# Side-chain changes in a minibinder against a DtxR family regulator

A phenylalanine on a helix of the target, a bacterial DtxR family transcriptional regulator, lies where two helices of a 92-residue minibinder meet its surface. All structures and binding effects here are computed, with variants compared by a model's score for the interface, and none is measured.

Target sequence: MARRPFLGERRGEDRTLPAVRFRHRSVRQRMPLGLPFGCELLPCLLSQMPVLFPHAGIEGDPVSPIPVPERTREMTDYGQDEILELLWTLREDGKSTKPELLESSAEERTDGILEELVASGHAELSGEAIRLTSRGEERARGIIRRHRLAEVLLHNLFDLDNVQVESSACQFEHILSEPVVERVCAFLGHPPACPHGRPIPRGECCDLIRKEIQPLVSRLSDAALGEPVRIVFITPKSKRRLEKLSSLGIVPGSSVRLLQRNPSYVLQAGETTVAVDKDITDEIYVRQA

Starting binder: NKNEGKINMTLEEVKEIVDNIYDPGRKIILILVPIYREKGSSEEEIKQVKFKVKVLMEIIAEFNIEYTNLSEDEKRELRERAEALSKELSKM

Computed backbone of the complex, before any changes:
């Protein structure tokens, strides 16, 4: 199986049939790479669950059924992206042959997908050596950038370890259109590397000349004074702090204004004006109202 | 209409993008909740995780709407659609 968030794969960790493979070693023994998991071919068995539980037609509201995206979508047609991503990652590890790709891939269609990539001019196969073309390089670069930014985003927001991040990052890379990925990159501060230490390909937002691209969200401490902003989420250091903010009406979805930073941070939430320390404003994430 | 960074897209194209954001949001919740439960997280912590995913999907949707060259009426329609999708996500 070979697509970002993938369907039809029997890899959902772990194998229910130990006799089917050499499973006396850990689940990751099939890939002697430095990483115990490769998102690229870890089958997202959960990706089939939305197909099994369509939400259309269960709405209690008079709202029209929400259309399920067509199969031109990531669910079944991402095999090429998976193989391009795997080729890129293998190359980072000094691997570039067809046997190495086949050993690393759990996708049964890997040979056919490689043939498609060669036929479409994304890859070249010379003997057993595989090489990305300029076209394949550009496409793979975009895929890798989206994946690794998703890893940083998930790692920072959800306190996940590197293995858990990998599973979720596959889901995100398909929804990050180019303008969205640029905003996510800016929000994260243009990270040079993912949580696994692999480099993140740079994008246009990383060029200082493009300062006008606004981040997806920003910290309240960085908001323009007097401008209304909407709270997106709060990452409080403690449950008590979260309860205190809630009692002041400082909750996700509400609007606030940062009125001053010196000598203390002063917020306006509705009719309430409250002084807080900087640490609290660093825990509140906002967007333009 | 000359704001830098605006995306020149049709209403139908943006609607498709908005629709395609929330299915991955559901999948991410289905991945994350079992992980947090295995770590022994409380139901309050799990609610926080679901809420963070929902809010993140709302931000991504709003970004795809706000930075287009669509009219304010068209953007309002898309925001109503995004809100309906977000309510469905909240039922998880």
């Amino acid at each position: 199986m070979a697509r970002r968030p993938f369907l039809g794969e029997r890899r959902g960790e772990d194998r229910t049939l130990p006799a089917v493979r050499f499973r006396h070693r850990s689940v990751r023994q099939r890939m002697p790479l430095g990483l115990p998991f490769g998102c690229e071919l870890l089958p997202c068995l959960l990706s089939q669950m939305p197909v099994l539980f369509p939400h259309a037609g269960i709405e209690g509201d008079p709202v029209s059924p929400i259309p399920v995206p067509e199969r031109t979508r990531e669910m079944t047609d991402y095999g090429q992206d998976e193989i391009l991503e795997l080729l890129w990652t293998l190359r980072e590890d000094g691997k570039s042959t067809k046997p190495e790709l086949l050993e690393s891939s759990a996708e049964e269609r890997t040979d056919g997908i490689l043939e498609e990539l060669v036929a479409s001019g994304h890859a070249e196969l010379s003997g057993e050596a595989i090489r990305l073309t300029s076209r394949g390089e550009e496409r793979a670069r975009g895929i890798i950038r989206r994946h690794r930014l998703a890893e940083v985003l998930l790692h920072n927001l959800f306190d996940l370890d590197n293995v858990q991040v990998e599973s979720s990052a596959c889901q995100f890379e398909h929804i990050l259109s180019e303008p969205v990925v640029e905003r996510v990159c800016a929000f994260l501060g243009h990270p040079p590397a993912c949580p696994h230490g692999r480099p993140i390909p740079r994008g246009e937002c990383c060029d200082l000349i493009r300062k006008e691209i606004q981040p997806l969200v920003s910290r309240l401490s960085d908001a323009a004074l007097g401008e209304p902003v909407r709270i997106v989420f709060i990452t409080p250091k403690s449950k008590r702090r979260l309860e205190k903010l809630s009692s002041l009406g400082i909750v996700p979805g509400s609007s606030v204004r940062l009125l001053q930073r010196n000598p203390s941070y002063v917020l306006q939430a509705g009719e309430t004006t409250v002084a807080v320390d900087k640490d609290i404003t660093d825990e509140i994430y906002v967007r333009q109202a | 209409n000359k704001n830098e960074g605006k995306i020149n897209m049709t209403l139908e194209e943006v609607k498709e993008i908005v629709d395609n954001i929330y299915d991955p949001g559901r999948k991410i919740i289905l991945i994350l909740v079992p992980i947090y439960r295995e770590k022994g997280s409380s139901e309050e912590e799990i609610k926080q995780v679901k809420f963070k995913v929902k809010v993140l999907m709302e931000i991504i949707a709003e970004f795809n709407i706000e930075y287009t060259n669509l009219s304010e009426d068209e953007k309002r329609e898309l925001r109503e659609r995004a809100e309906a999708l977000s309510k469905e996500l909240s039922k998880m």

That residue, target Phe172, initially touches Ile28 from binder helix 1 and Leu56 and Met57 from helix 2. Each variant is built on and compared with the parent sequence, meaning the best design so far.

Variant 1. L56Y is predicted to impair binding. Binder Leu56 rests against target Leu153 and Phe172, and with tyrosine there the binder has no reliable placement. A likely difficulty is burying a hydroxyl group among these nonpolar side chains.

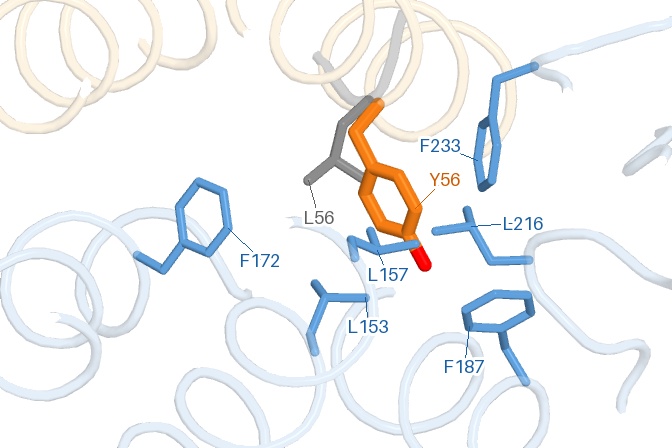
L56Y, with the old side chain in gray, the new one in orange, and target residues including Leu153, Leu157 and Phe172 in blue. Only one of the repeated predictions is pictured each time, with dashes for its possible hydrogen bonds; some don't hold up in repeat predictions, and the text doesn't count them.

Variant 2. Y36I+K52V is far inferior by the score. In the parent sequence, Tyr36 on helix 1 hydrogen-bonds to the backbone of target Phe158, while Lys52 on helix 2 bonds to the backbone of target Leu157 and leans on Phe158. Neither new side chain can form such bonds, which may explain why the model finds no dependable pose. The two effects cannot be separated.

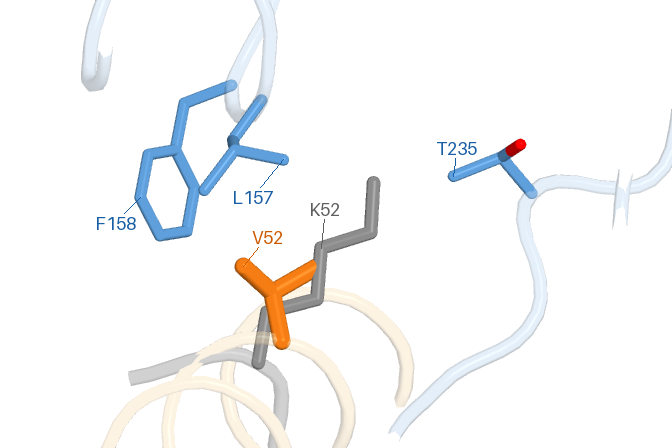
K52V beside target Leu157, Phe158 and Thr235.

Variant 3. K27E leaves predicted binding about the same and is not kept. Lys27 on binder helix 1 lies against target Gln171, whereas the glutamate has no lasting partner in a shifted pose. Since even a charge reversal is tolerated, the lysine's contact seems to contribute little.

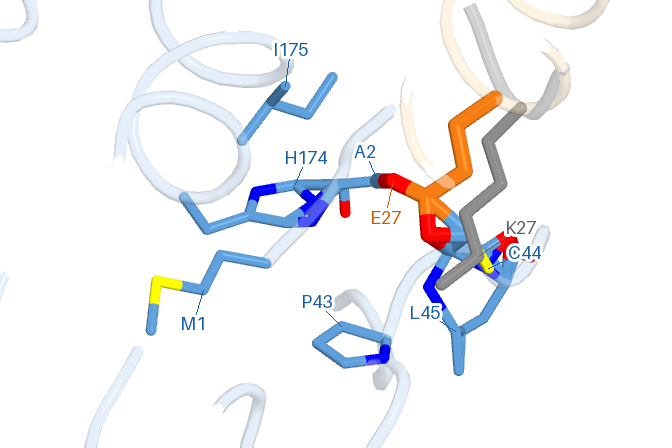
K27E with target residues including Pro43, His174 and Ile175.

Variant 4. I7Y+L30V+Y36D is inferior by the score. Binder Ile7, in a loop, originally meets target Pro179, and Leu30 on helix 1 only grazes target Leu46. The variant's pose is uncertain. Aspartate at binder position 36 is probably too short to replace the tyrosine's bond to the target backbone, though the other changes may share the blame.

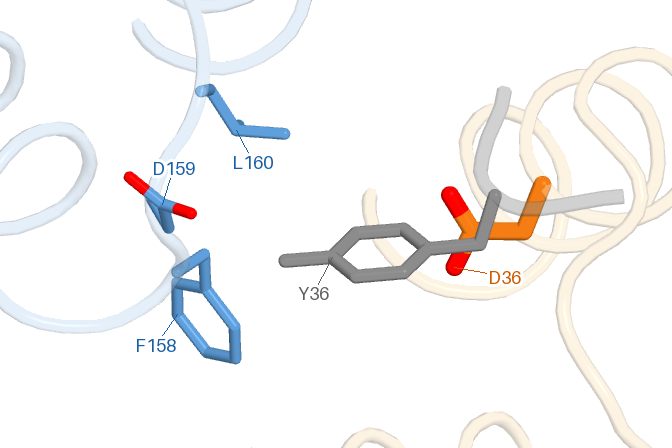
Y36D near target Phe158, Asp159 and Leu160.

Variant 5. F51I+F63W is expected to weaken binding. On binder helix 2, Phe51 covers target Pro252, and Phe63 sits among target Val180, Arg183 and Leu216. Isoleucine removes one flat ring and tryptophan may crowd the other site, but without a trustworthy pose neither explanation can be singled out.

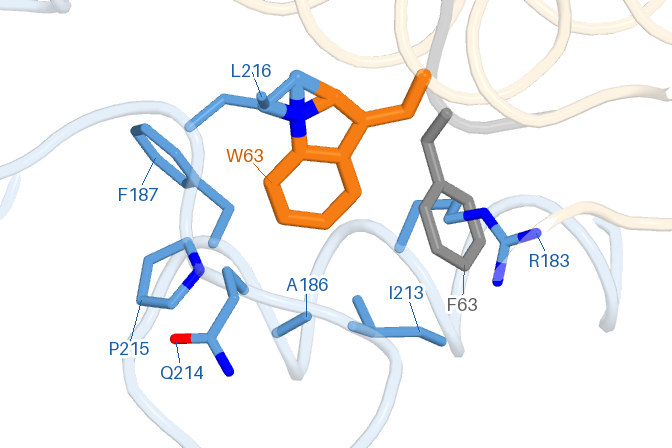
F63W among target residues including Arg183, Phe187 and Leu216.

Variant 6. With E4R+F63N+R81Y, predicted binding is impaired. Binder Glu4 lies in a loop near target Glu212, so arginine should in principle relieve a repulsion, while Arg81 on binder helix 3 has no regular target partner. The variant cannot be placed with confidence. Trading the Phe63 ring for a small polar amide plausibly costs more than any charge benefit returns.

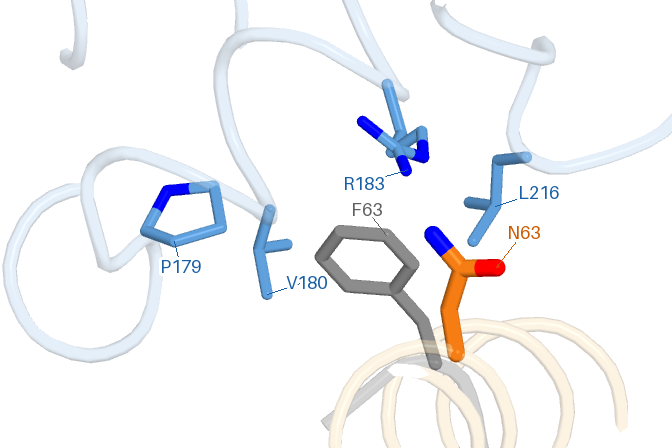
F63N facing target Pro179, Val180, Arg183 and Leu216.

Variant 7. K39M is predicted to impair binding severely. Lys39 on binder helix 1 donates a hydrogen bond to the backbone of target Asp159. Methionine keeps a long, flexible chain but lacks the charged amine, and no well-defined pose remains. The bond, the positive charge near an acidic residue, or both may matter.

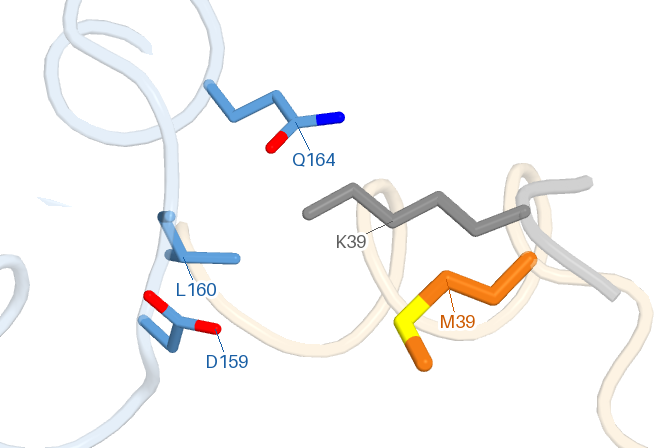
K39M next to target Asp159, Leu160 and Gln164.

Variant 8. I7A+F51Y+F63Q scores as inferior to the parent sequence. Alanine shortens the side chain that meets target Pro179, tyrosine adds a hydroxyl near target Pro252, and glutamine replaces the ring against target Leu216. The new contacts are uncertain, but lost nonpolar packing is a reasonable inference, as in variant 6.

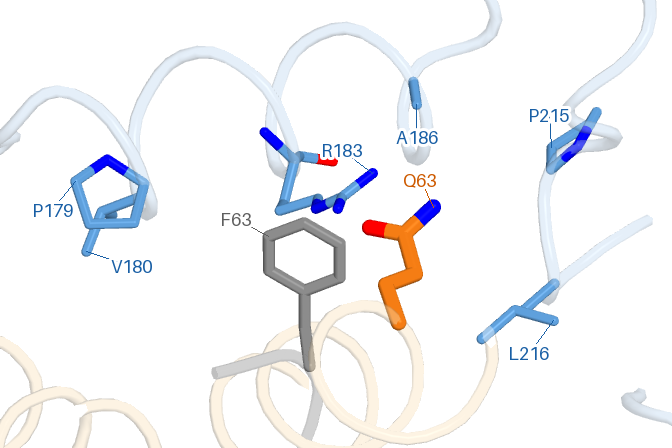
F63Q with target residues including Val180, Arg183 and Leu216.

Variant 9. L30M+L56F is about level by the score and is set aside. Binder Met30 only brushes target Leu52, while Phe56 keeps target Leu153 and exchanges Phe172 for Leu157. Tolerance of this ring points to the hydroxyl as the problem in variant 1. As the pose shifts, binder Ile7 reaches target Arg183 and binder Tyr67 reaches target Gln214. Binder Lys39 loses its backbone bond, so that bond alone may not explain variant 7.

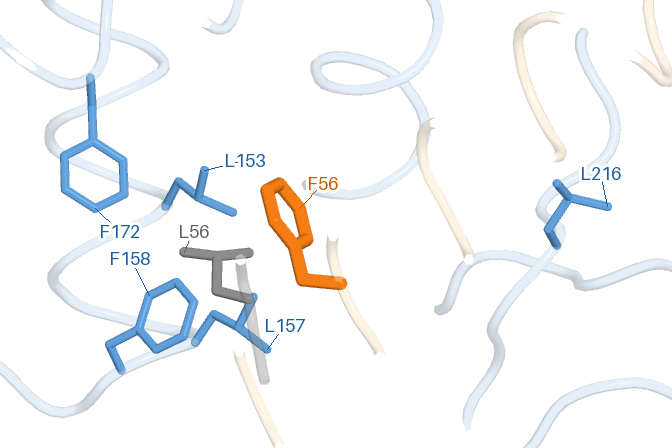
L56F among target residues including Leu153, Leu157 and Phe172.

Variant 10. I28V+F51N is predicted to impair binding. Binder Ile28 fits against target Gln171 and Phe172, and valine offers them less surface. Asparagine at binder position 51 gives up the ring on target Pro252. Either loss of packing could account for the poorly determined pose.

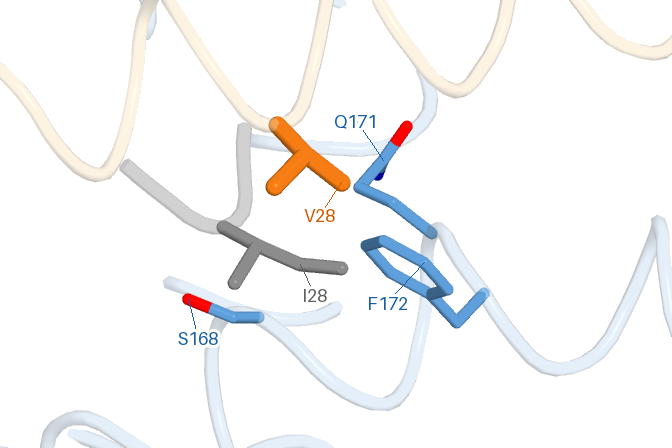
I28V beside target Ser168, Gln171 and Phe172.

Variant 11. E88Q makes no appreciable difference to predicted binding, so the starting design remains the parent sequence. Neither side chain at this position on binder helix 3 holds a contact with the target. The modelled pose is different, which the local contacts do not explain.

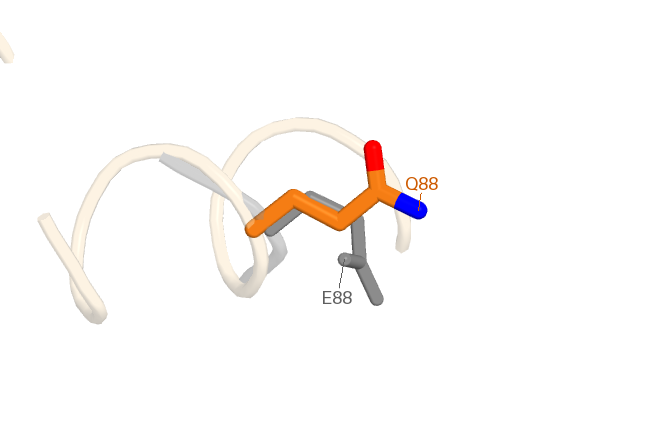
E88Q, with no target residue close enough to be drawn.

Variant 12. I28Q is predicted to improve binding greatly and is carried forward. Binder Gln28 still lies against target Phe172, but now also rests on Ser168 and hydrogen-bonds to both its side chain and its backbone. Glutamine appears to suit this boundary because its methylene groups cover the ring while its amide finds polar partners. In the shifted pose, binder Glu45 gains a salt bridge to target Lys239 and binder Asn64 a bond to the backbone of target Ile175, while binder Val55 leaves target Phe233.

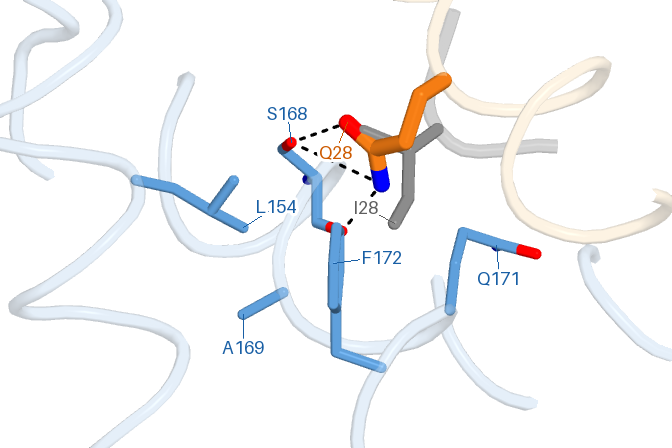
I28Q with target residues including Ser168, Gln171 and Phe172.

Variant 13. V49P+F63L is far inferior by the score. On binder helix 2, Val49 touches target Phe158, and Phe63 touches target Arg183 and Leu216. Proline lacks the backbone hydrogen that a helix needs and may distort this one, while leucine offers less surface than the ring. No credible pose emerges to distinguish these effects.

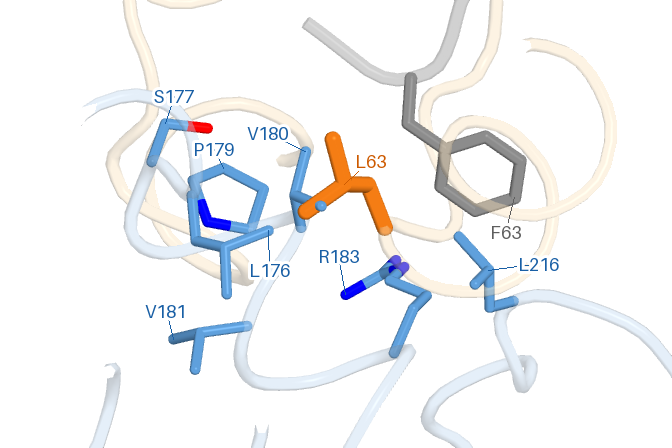
F63L near target residues including Val180, Arg183 and Leu216.

Variant 14. P24E+N64D is superior by the score and becomes the parent sequence. On binder helix 1, Glu24 retains the proline's contacts with target Gln171 and Ile175, and adds packing against Phe172 and a hydrogen bond to its backbone. On helix 2, Asp64 keeps the bond to target Ser177 but loses the one to the Ile175 backbone. The pose shifts, with binder Met57 replacing Ile60 against target Ile175. Longer reach at position 24 may help, although neither change is tested alone.

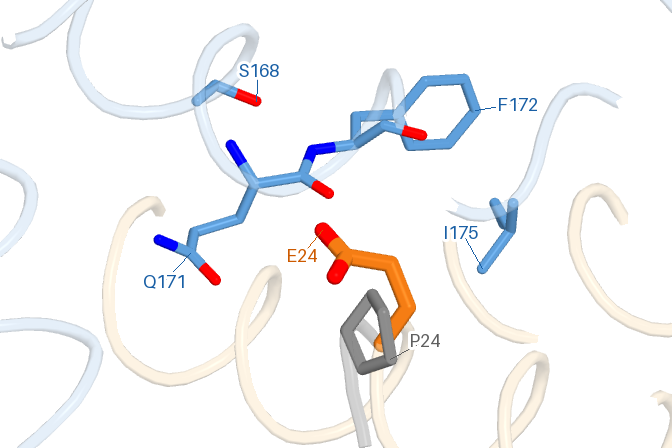
P24E beside target Ser168, Gln171, Phe172 and Ile175.

Variant 15. D23E+L30F+Y36M is predicted to impair binding sharply. Of these binder helix 1 residues, Asp23 only skims target Val68 and Leu30 has no consistent partner, whereas Tyr36 bonds to the backbone of target Phe158. The variant has no settled pose. Loss of the tyrosine is again a suspect, though added bulk at position 30 could also interfere.

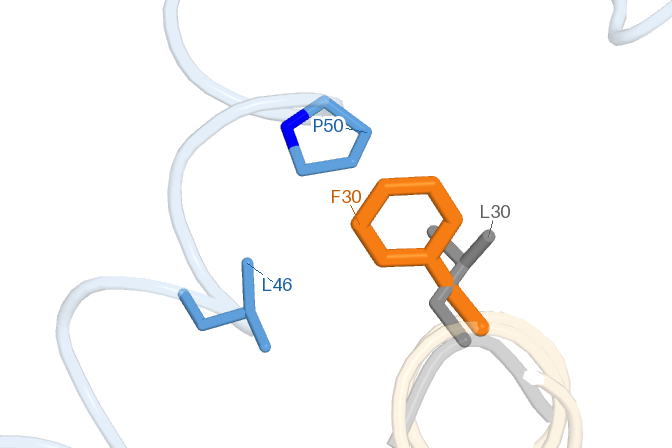
L30F with target Leu46 and Pro50.

Variant 16. E24L+R26I+K27R is predicted to improve binding, and all three changes are kept. Binder Leu24 touches target Gln171, Phe172 and Ile175 as the glutamate did, without the backbone bond. Binder Ile26 gives up a marginal contact with target Ser64, and Arg27 stays against target Gln171. In the shifted pose, binder Ile21 and Met57 leave target Ile175, and binder Ile60 leaves Phe172. The contacts alone do not explain the gain, but leucine may be cheaper to bury here than a carboxylate.

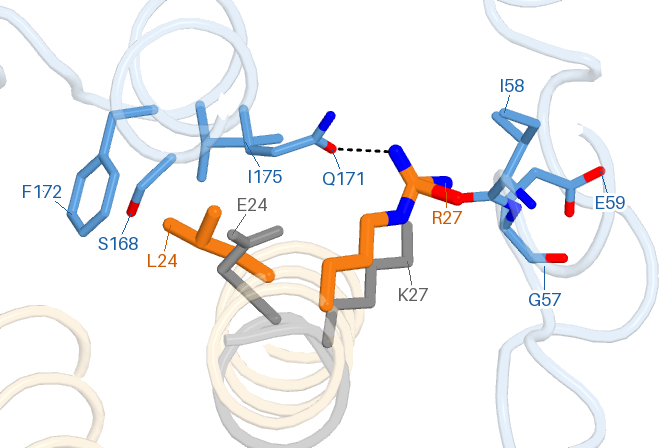
E24L+K27R with target residues including Glu59, Gln171, Phe172 and Ile175.

Variant 17. Q28M is inferior by the score, so glutamine stays. In a different pose, binder Met28 contacts target Phe158 and Phe172, and the hydrogen bonds to Ser168 are gone. Together with variant 12, this suggests that the amide provides something that nonpolar packing does not replace.

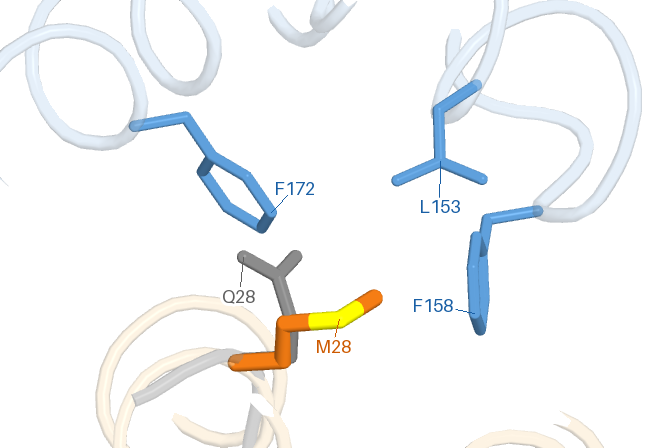
Q28M near target Leu153, Phe158 and Phe172.

The best design is variant 16, which carries P24L+R26I+K27R+I28Q+N64D relative to the start. It is far superior to the starting binder by the score, and its interface is predicted with confidence.

Final binder: NKNEGKINMTLEEVKEIVDNIYDLGIRQILILVPIYREKGSSEEEIKQVKFKVKVLMEIIAEFDIEYTNLSEDEKRELRERAEALSKELSKM

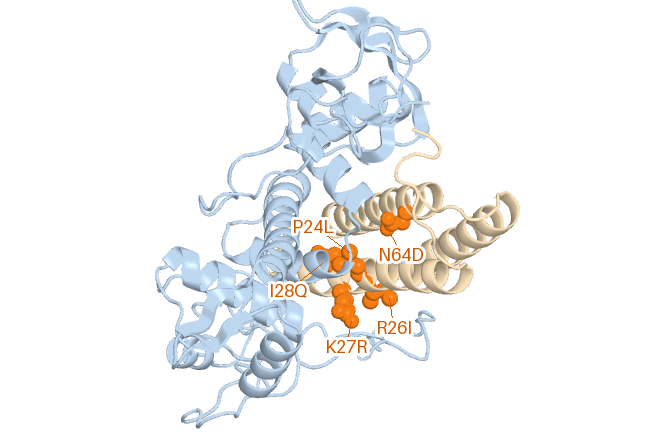
The final complex, with the target in pale blue, the binder in pale orange, and side chains that differ from the start as orange spheres.

The predictions favor a binder that surrounds target Phe172 with nonpolar surface and makes hydrogen bonds at the edge of that patch. The clearest preference is glutamine at binder position 28, which covers the ring and bonds to target Ser168. Binder Leu24, Leu56 and Met57 complete the packing. Position 56 appears to accept phenylalanine but disfavors tyrosine.

Around target Phe158, the favored design combines packing from binder Leu32, Val49 and Val53 with long side chains that bond to the target backbone: Tyr36, Lys39 and Lys52. Of these, only Lys39 is tested alone. Along binder helix 2, it keeps Phe51 against target Phe233 and Pro252, Phe63 against target Arg183 and Leu216, and a short hydrogen-bonding residue at position 64 for target Ser177.

The predictions argue against nonpolar replacements at binder positions 28 and 39. With less certainty, because those changes come in groups, they also argue against removing the polar tips at 36 and 52, replacing the phenylalanines at 51 and 63, or putting proline within helix 2.